# Side-chain replacements in a minibinder against a Brassicaceae TIR domain-containing protein

The target was a TIR domain-containing protein from Brassicaceae.

Target sequence: MDQEKVLAVKGRAPPQHQVFVSFRGSDVRYNFFSFLKDALIKNGINVVTDEDAPRGKPIDENLLKLIKDSRIAVVIFSENYPESTWCLDELVEIEKQMDLKMLDSCPIFFEVETCHVKLQVARSTFNYNLLQLEHDERKKARQISKKAWEDAEKRFEGWRKALISVASRLGLTYKKGRFDFI

Starting binder sequence: MRRRRSRLSRRRRRRLRQAVRLYKLLFRALLELDFRVGGDPSERERINKRGEEYIKRLERLADRLQ

Folding the sequences together gives this model.
Amino acid sequence: MDQEKVLAVKGRAPPQHQVFVSFRGSDVRYNFFSFLKDALIKNGINVVTDEDAPRGKPIDENLLKLIKDSRIAVVIFSENYPESTWCLDELVEIEKQMDLKMLDSCPIFFEVETCHVKLQVARSTFNYNLLQLEHDERKKARQISKKAWEDAEKRFEGWRKALISVASRLGLTYKKGRFDFI
Amino acid sequence: MRRRRSRLSRRRRRRLRQAVRLYKLLFRALLELDFRVGGDPSERERINKRGEEYIKRLERLADRLQ
């Protein structure tokens, strides 16, 4: 009770104005994302990311709470987004909350084609990065057990479903400093 | 039946209004990063109009997700 009053005094309504931002740090952290975060905060939006949870395990109790407390997930798709199991597992959780009607998502296609993220173009860097990640993870799983391999295949199915589902939402492209609504 | 629909409709409408408000704040923030917004007044008007249409599309999509 007292902590909820403290949050209200800080001038934000935690769940109504909270946005979770999913992104690949190597692509956007110190440029587009930092400017985006500043602009969101300036407009009264509470911005949360995986940095507000323990590193190395994006799907844990704390990260799940951050996602569930958010009303919109902004997903910055970029060329190297699918290099990261953290990003893809996080996306799967976002997709699950969308299915439960608990969360809406807004994809931003940062210097990447929508059709690449939807996996409609075999010869895209995006798809190559995903295939390489899946290959590496499959190889590790085979060295552990048949069950680990089966679990990995289900995980990959989840990643692909989440990519297609989120990338099919109404969103924006950002290319050469210009937004376009799709 | 009608009473049950009315309660769900009020909750859904409240959630929709909250989402629309947040999308408006989000788009205002996103458009601050567009290199065109600080220049031509006709370009600013065009971008704002497209943002309004996007919100209308989101409202229609939210209705279909029911």

The structures and binding effects described here, however reasonable they look, were computed and not measured.

## Mutant 1: Ala19Ile

With Ala19Ile in its first helix, the binder was predicted to bind far better than the starting design, the initial reference. Alanine had only grazed target Ile72, whereas isoleucine lay against target Arg71, Leu103 and Asp104. The larger, branched hydrocarbon probably filled space that a methyl group could not reach. This mutant became the reference.

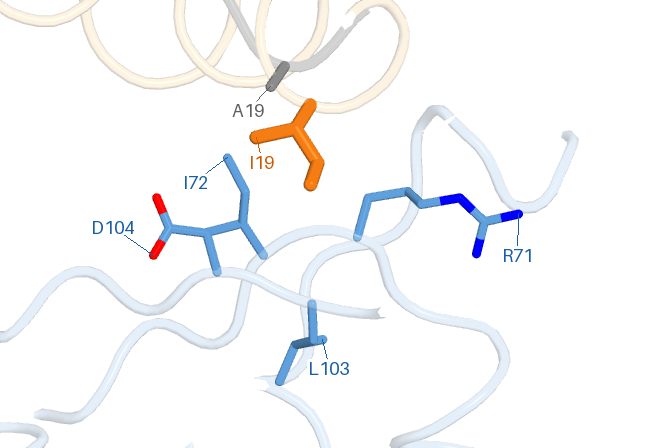
Ala19Ile beside target Arg71, Ile72, Leu103 and Asp104, with the old side chain gray, the new one orange and target residues blue. In every panel, a dashed line is a polar contact in that particular model; some don't hold up in repeat predictions, and the text doesn't count them.

## Mutant 2: Ile19Trp

Ile19Trp, at the same site, sharply decreased predicted affinity. Tryptophan kept isoleucine's partners, reached target Lys101 and Met102, and hydrogen-bonded to the backbone of target Arg71. However, binder Arg15 and Gln18 stopped packing against that arginine, and Arg15 lost its hydrogen bond to the target's Met102 backbone. The bulky ring seems to have made its contacts at its neighbors' expense, and Ile19 stayed.

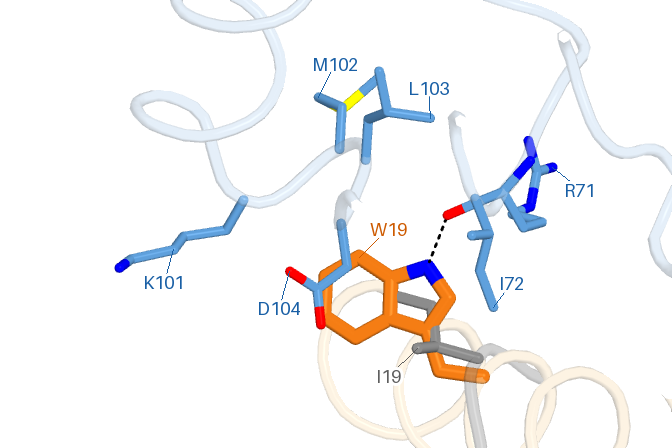
Ile19Trp with target Arg71, Ile72 and Lys101 through Asp104.

## Mutant 3: Asp34Val

Asp34Val, farther along the first helix, was disfavored by the calculation. Both side chains rested on target Phe179, but in the mutant binder Leu30 lost contact with target Leu172 and Phe179. Binder Val37 now touched Phe179 and binder Glu43 paired with target Arg178, apparently without making up the loss. Valine branches close to the backbone and may have disturbed the local helix packing. Asp34 was retained.

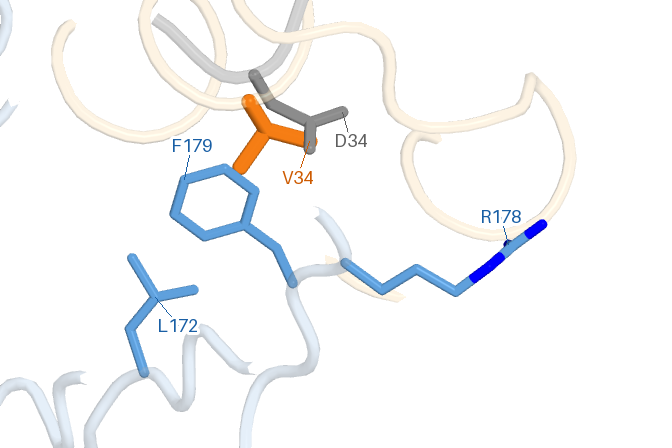
Asp34Val near target Leu172, Arg178 and Phe179.

## Mutant 4: Arg46Asn

The second-helix mutant Arg46Asn was predicted to bind worse than the reference. Arginine had formed a salt bridge with target Asp180, which the short, neutral asparagine hardly reached. Losing that charge pair was the likely cost, despite a new one between binder Glu32 and target Lys42. The replacement was dropped.

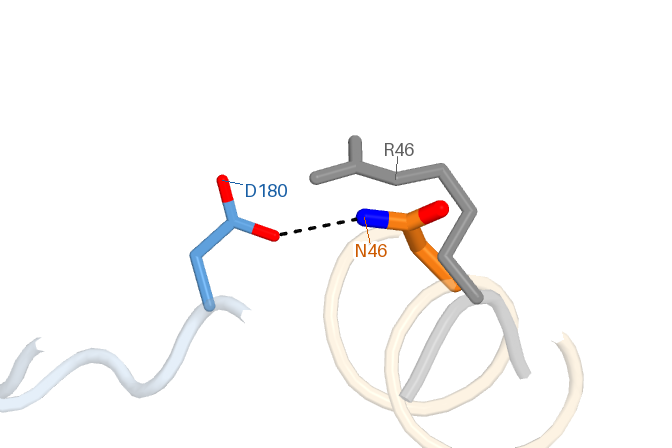
Arg46Asn and target Asp180.

## Mutant 5: Leu30Arg, Asp34Gln and Gly39Asp

Combining Leu30Arg and Asp34Gln in the first helix with Gly39Asp in the loop produced a large decrease in predicted affinity. The mutant could not be placed reliably on the target. In the reference, Leu30 had sat against target Leu172 and Phe179, Asp34 had touched Phe179, and Gly39 had no lasting partner. A charge in leucine's hydrophobic site was a plausible culprit, but the effects could not be separated. None of the three was kept.

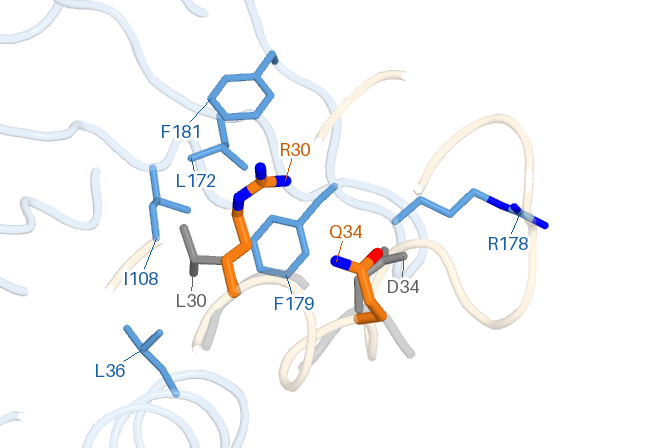
Leu30Arg and Asp34Gln laid onto the earlier design's pose, with target Leu36, Ile108, Leu172, Arg178, Phe179 and Phe181.

## Mutant 6: Leu22Thr

Leu22Thr, in the first helix, increased predicted affinity. Leucine had contacted target His17, Val19, Ile45, Arg71 and Ile72, while threonine kept only His17 and Ile72, so the contacts alone did not explain the gain. A smaller, partly polar side chain may simply have fitted more comfortably among these mixed polar and hydrophobic residues. The design carrying Ile19 and Thr22 became the reference.

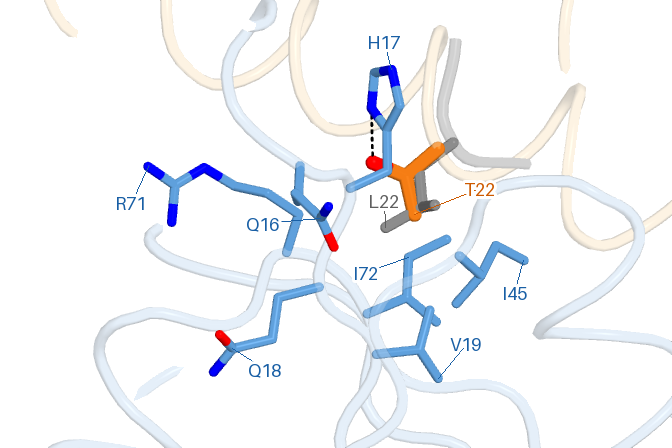
Leu22Thr among target His17, Val19, Ile45, Arg71 and Ile72.

## Mutant 7: Tyr23Arg

The Tyr23Arg mutant, changed one residue along, was predicted to bind worse. Tyrosine had leaned on target Ile72 and Asp104 and hydrogen-bonded to Asp104 and the Ser105 backbone. Arginine preserved the Ile72 contact and the backbone bond and made a salt bridge with Asp104. Elsewhere, though, binder Leu30 and Ile47 came away from target Phe179, and binder Arg36 lost its salt bridge with target Asp38. The flexible chain perhaps seated the binder less well than the rigid ring, and Tyr23 remained.

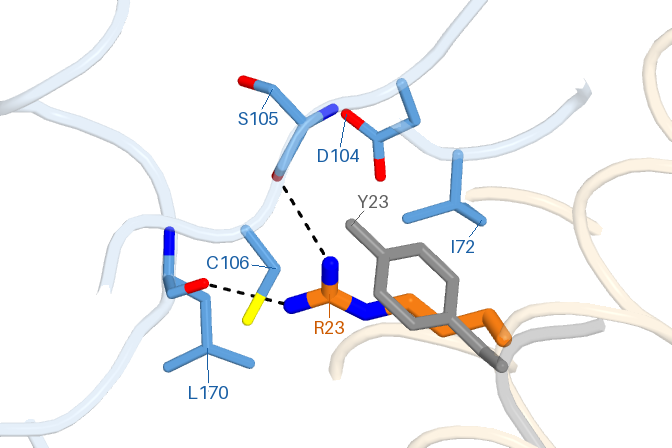
Tyr23Arg with target Ile72, Asp104, Ser105, Cys106 and Leu170.

## Mutant 8: Arg10Glu, Arg15Ile and Gln18Glu

The first-helix replacements Arg10Glu, Arg15Ile and Gln18Glu together left predicted affinity essentially unchanged. Position 10 had no consistent partner before or after. Ile15 still touched target Arg71 and Met102 and removed a positive charge near Arg71, but gave up the hydrogen bond to the Met102 backbone. Glu18 turned glutamine's hydrogen bond with Arg71 into a salt bridge, while binder Arg14 brought its own positive charge close. Gains and losses may have cancelled, and the reference stood.

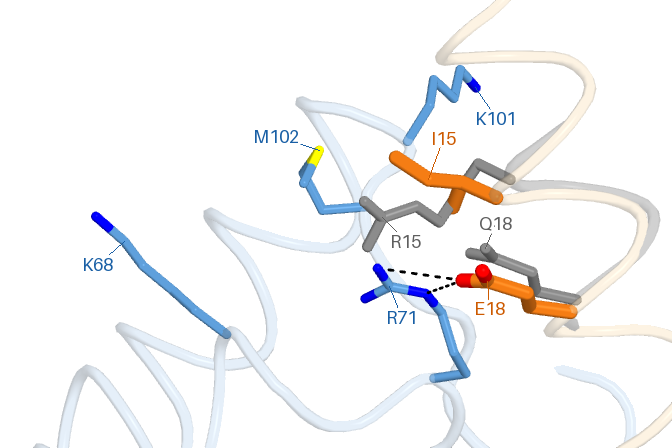
Arg15Ile and Gln18Glu near target Lys68, Arg71, Lys101 and Met102.

## Mutant 9: Ala29Gly

Ala29Gly in the first helix was neither favored nor disfavored by the calculation. Alanine's methyl group had nestled against target Ala39, Leu40 and Asn43, which glycine only brushed. Binder Leu26 picked up a contact with target Leu40, possibly compensating. The reference kept Ala29.

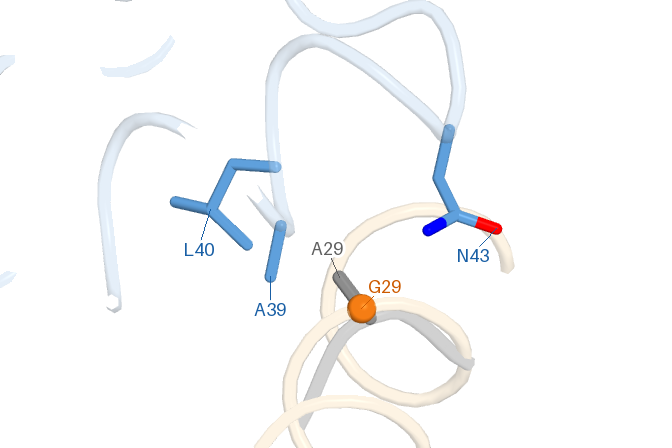
Ala29Gly facing target Ala39, Leu40 and Asn43.

## Mutant 10: Thr22Tyr, Glu32Met and Asp34Val

With Thr22Tyr, Glu32Met and Asp34Val, all in the first helix, the design was predicted to bind far worse. No dependable binding arrangement emerged. Tyrosine may have been too large for threonine's place by target His17 and Ile72, and methionine was poorly suited to replace glutamate's hydrogen bond with target Asn43. Asp34Val had also been disfavored alone, so the blame could not be pinned on any one replacement. All were discarded.

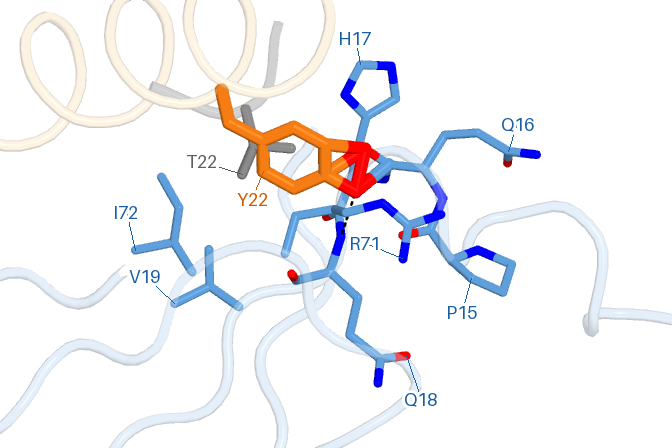
Thr22Tyr with target Pro15 through Val19, Arg71 and Ile72.

## Mutant 11: Thr22Lys

Thr22Lys on its own was strongly disfavored by the calculation. Again the complex was too uncertain for new contacts to be read. Lysine would have put a long, positive side chain where threonine met target His17 and Ile72, near the target's positive Arg71. Size, charge or both could have been responsible, consistent with threonine having outperformed leucine. Thr22 stayed.

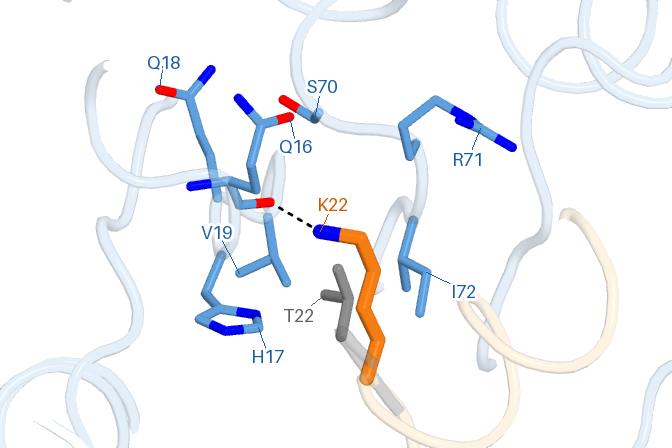
Thr22Lys beside target Gln16 through Val19 and Ser70 through Ile72.

## Mutant 12: Tyr23Phe

When Tyr23Phe removed the hydroxyl from this first-helix ring, predicted affinity decreased steeply. Phenylalanine contacted target Ile72 and Cys106 but could not hydrogen-bond to target Asp104 or the Ser105 backbone. Binder Leu26 also lost target Ile72, and binder Ile47 lost target Phe179. Since arginine had kept polar links here and suffered less, those links probably mattered more than the ring alone. Tyrosine, which offered both, was retained.

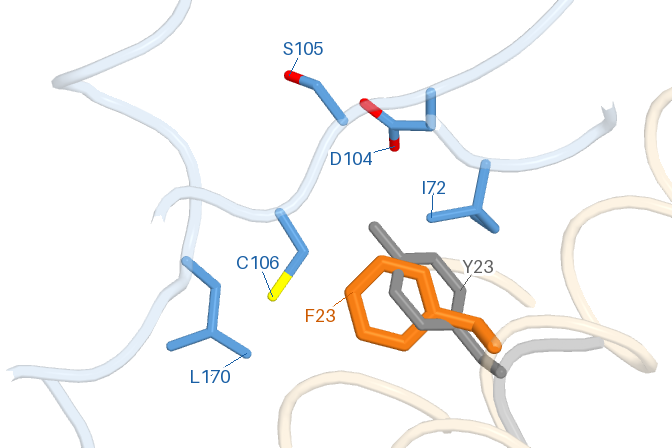
Tyr23Phe with target Ile72, Asp104, Ser105, Cys106 and Leu170.

## Mutant 13: Gln18Ser, Glu32Val and Leu33Ile

The first-helix set Gln18Ser, Glu32Val and Leu33Ile gave a design predicted to bind worse. Ser18 maintained the hydrogen bond to target Arg71, but Val32 lost the one to target Asn43. Ile33 held on to target Leu36 and Phe179 while trading Phe35 for Ala39, and binder Asp34 slipped off Phe179. Either the missing hydrogen bond or the altered packing could have contributed, though no replacement was tested alone. The set was not carried forward.

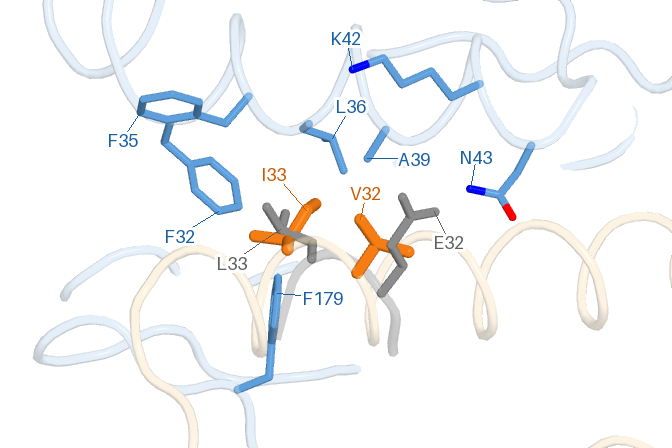
Leu33Ile and Glu32Val near target Phe35, Leu36, Ala39, Asn43 and Phe179.

## Mutant 14: Arg50Gly

Arg50Gly in the second helix decreased predicted affinity. Arginine had lain against target Phe181, a reminder that a long charged side chain can also provide packing surface. Glycine scarcely touched the ring and may also have loosened the helix. A new salt bridge between binder Glu43 and target Arg178 apparently did not compensate, and Arg50 was kept.

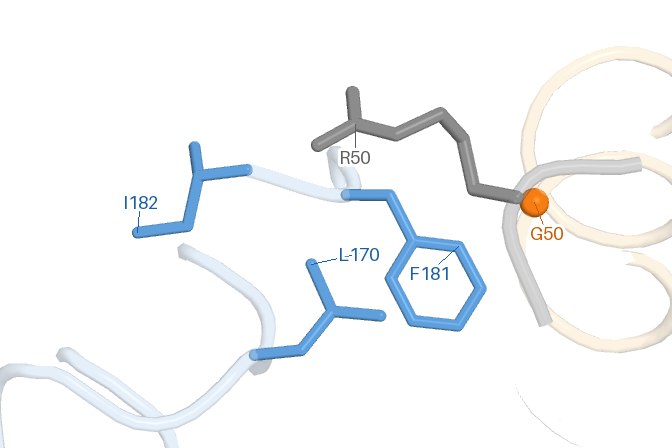
Arg50Gly with target Leu170, Phe181 and Ile182.

## Mutant 15: Glu32Asp, Gly51Ala and Leu61Glu

Glu32Asp in the first helix, together with Gly51Ala and Leu61Glu in the second, was favored by the calculation. The contacts offered little explanation. Asp32 hydrogen-bonded to target Asn43 as glutamate had, position 51 still only skimmed target Phe181, and position 61 had no stable target partner. Alanine might have steadied the helix, or glutamate suited an exposed site, but no single replacement could be credited. All three entered the reference.

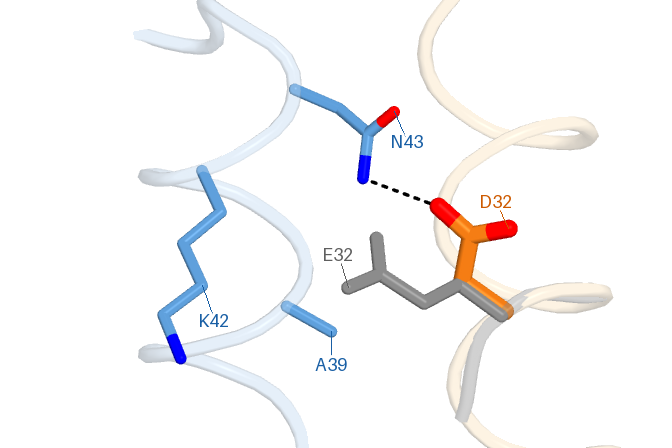
Glu32Asp beside target Ala39, Lys42 and Asn43.

## The resulting design and what the predictions favored

Mutant 15 was the best design overall. It carried Ala19Ile, Leu22Thr, Glu32Asp, Gly51Ala and Leu61Glu, had a confidently modelled interface, and was predicted to bind far better than the starting design.

Final binder sequence: MRRRRSRLSRRRRRRLRQIVRTYKLLFRALLDLDFRVGGDPSERERINKRAEEYIKRLEREADRLQ

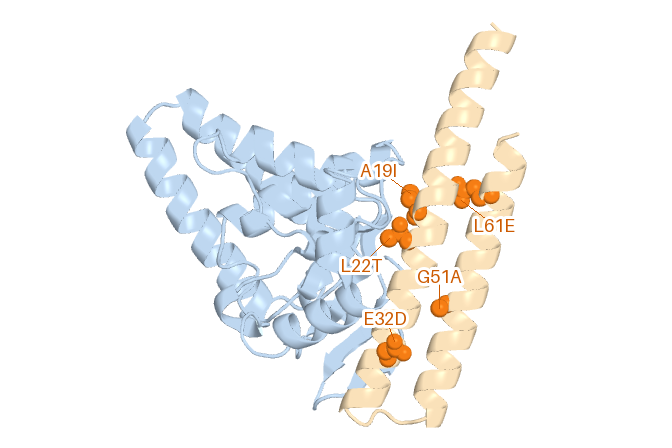
The whole final complex, with the target pale blue, the binder pale orange and side chains that differ from the start as orange spheres.

The predictions favored a closely fitted first helix. Binder position 19 did best with a medium-sized hydrophobic side chain against target Arg71 and Leu103, and position 22 with compact threonine by target His17 and Ile72. Position 23 called for tyrosine, which combined packing on target Ile72 with hydrogen bonds to Asp104 and the Ser105 backbone.

Farther along, the best design held Leu30, Leu33 and Asp34 around target Phe179, with a hydrogen-bonding residue at 32 for target Asn43, although only position 34 was tested alone. On the second helix, the calculation favored keeping Arg46 to pair with target Asp180 and the long Arg50 side chain to cover target Phe181.

The predictions argued against tryptophan at 19, lysine at 22, loss of the hydroxyl at 23, valine at 34 and shortening the arginines at 46 and 50. More tentatively, they also argued against a charge at 30. Extra contacts or a new salt bridge did not ensure higher predicted affinity, particularly when other binder residues lost their hold on the target.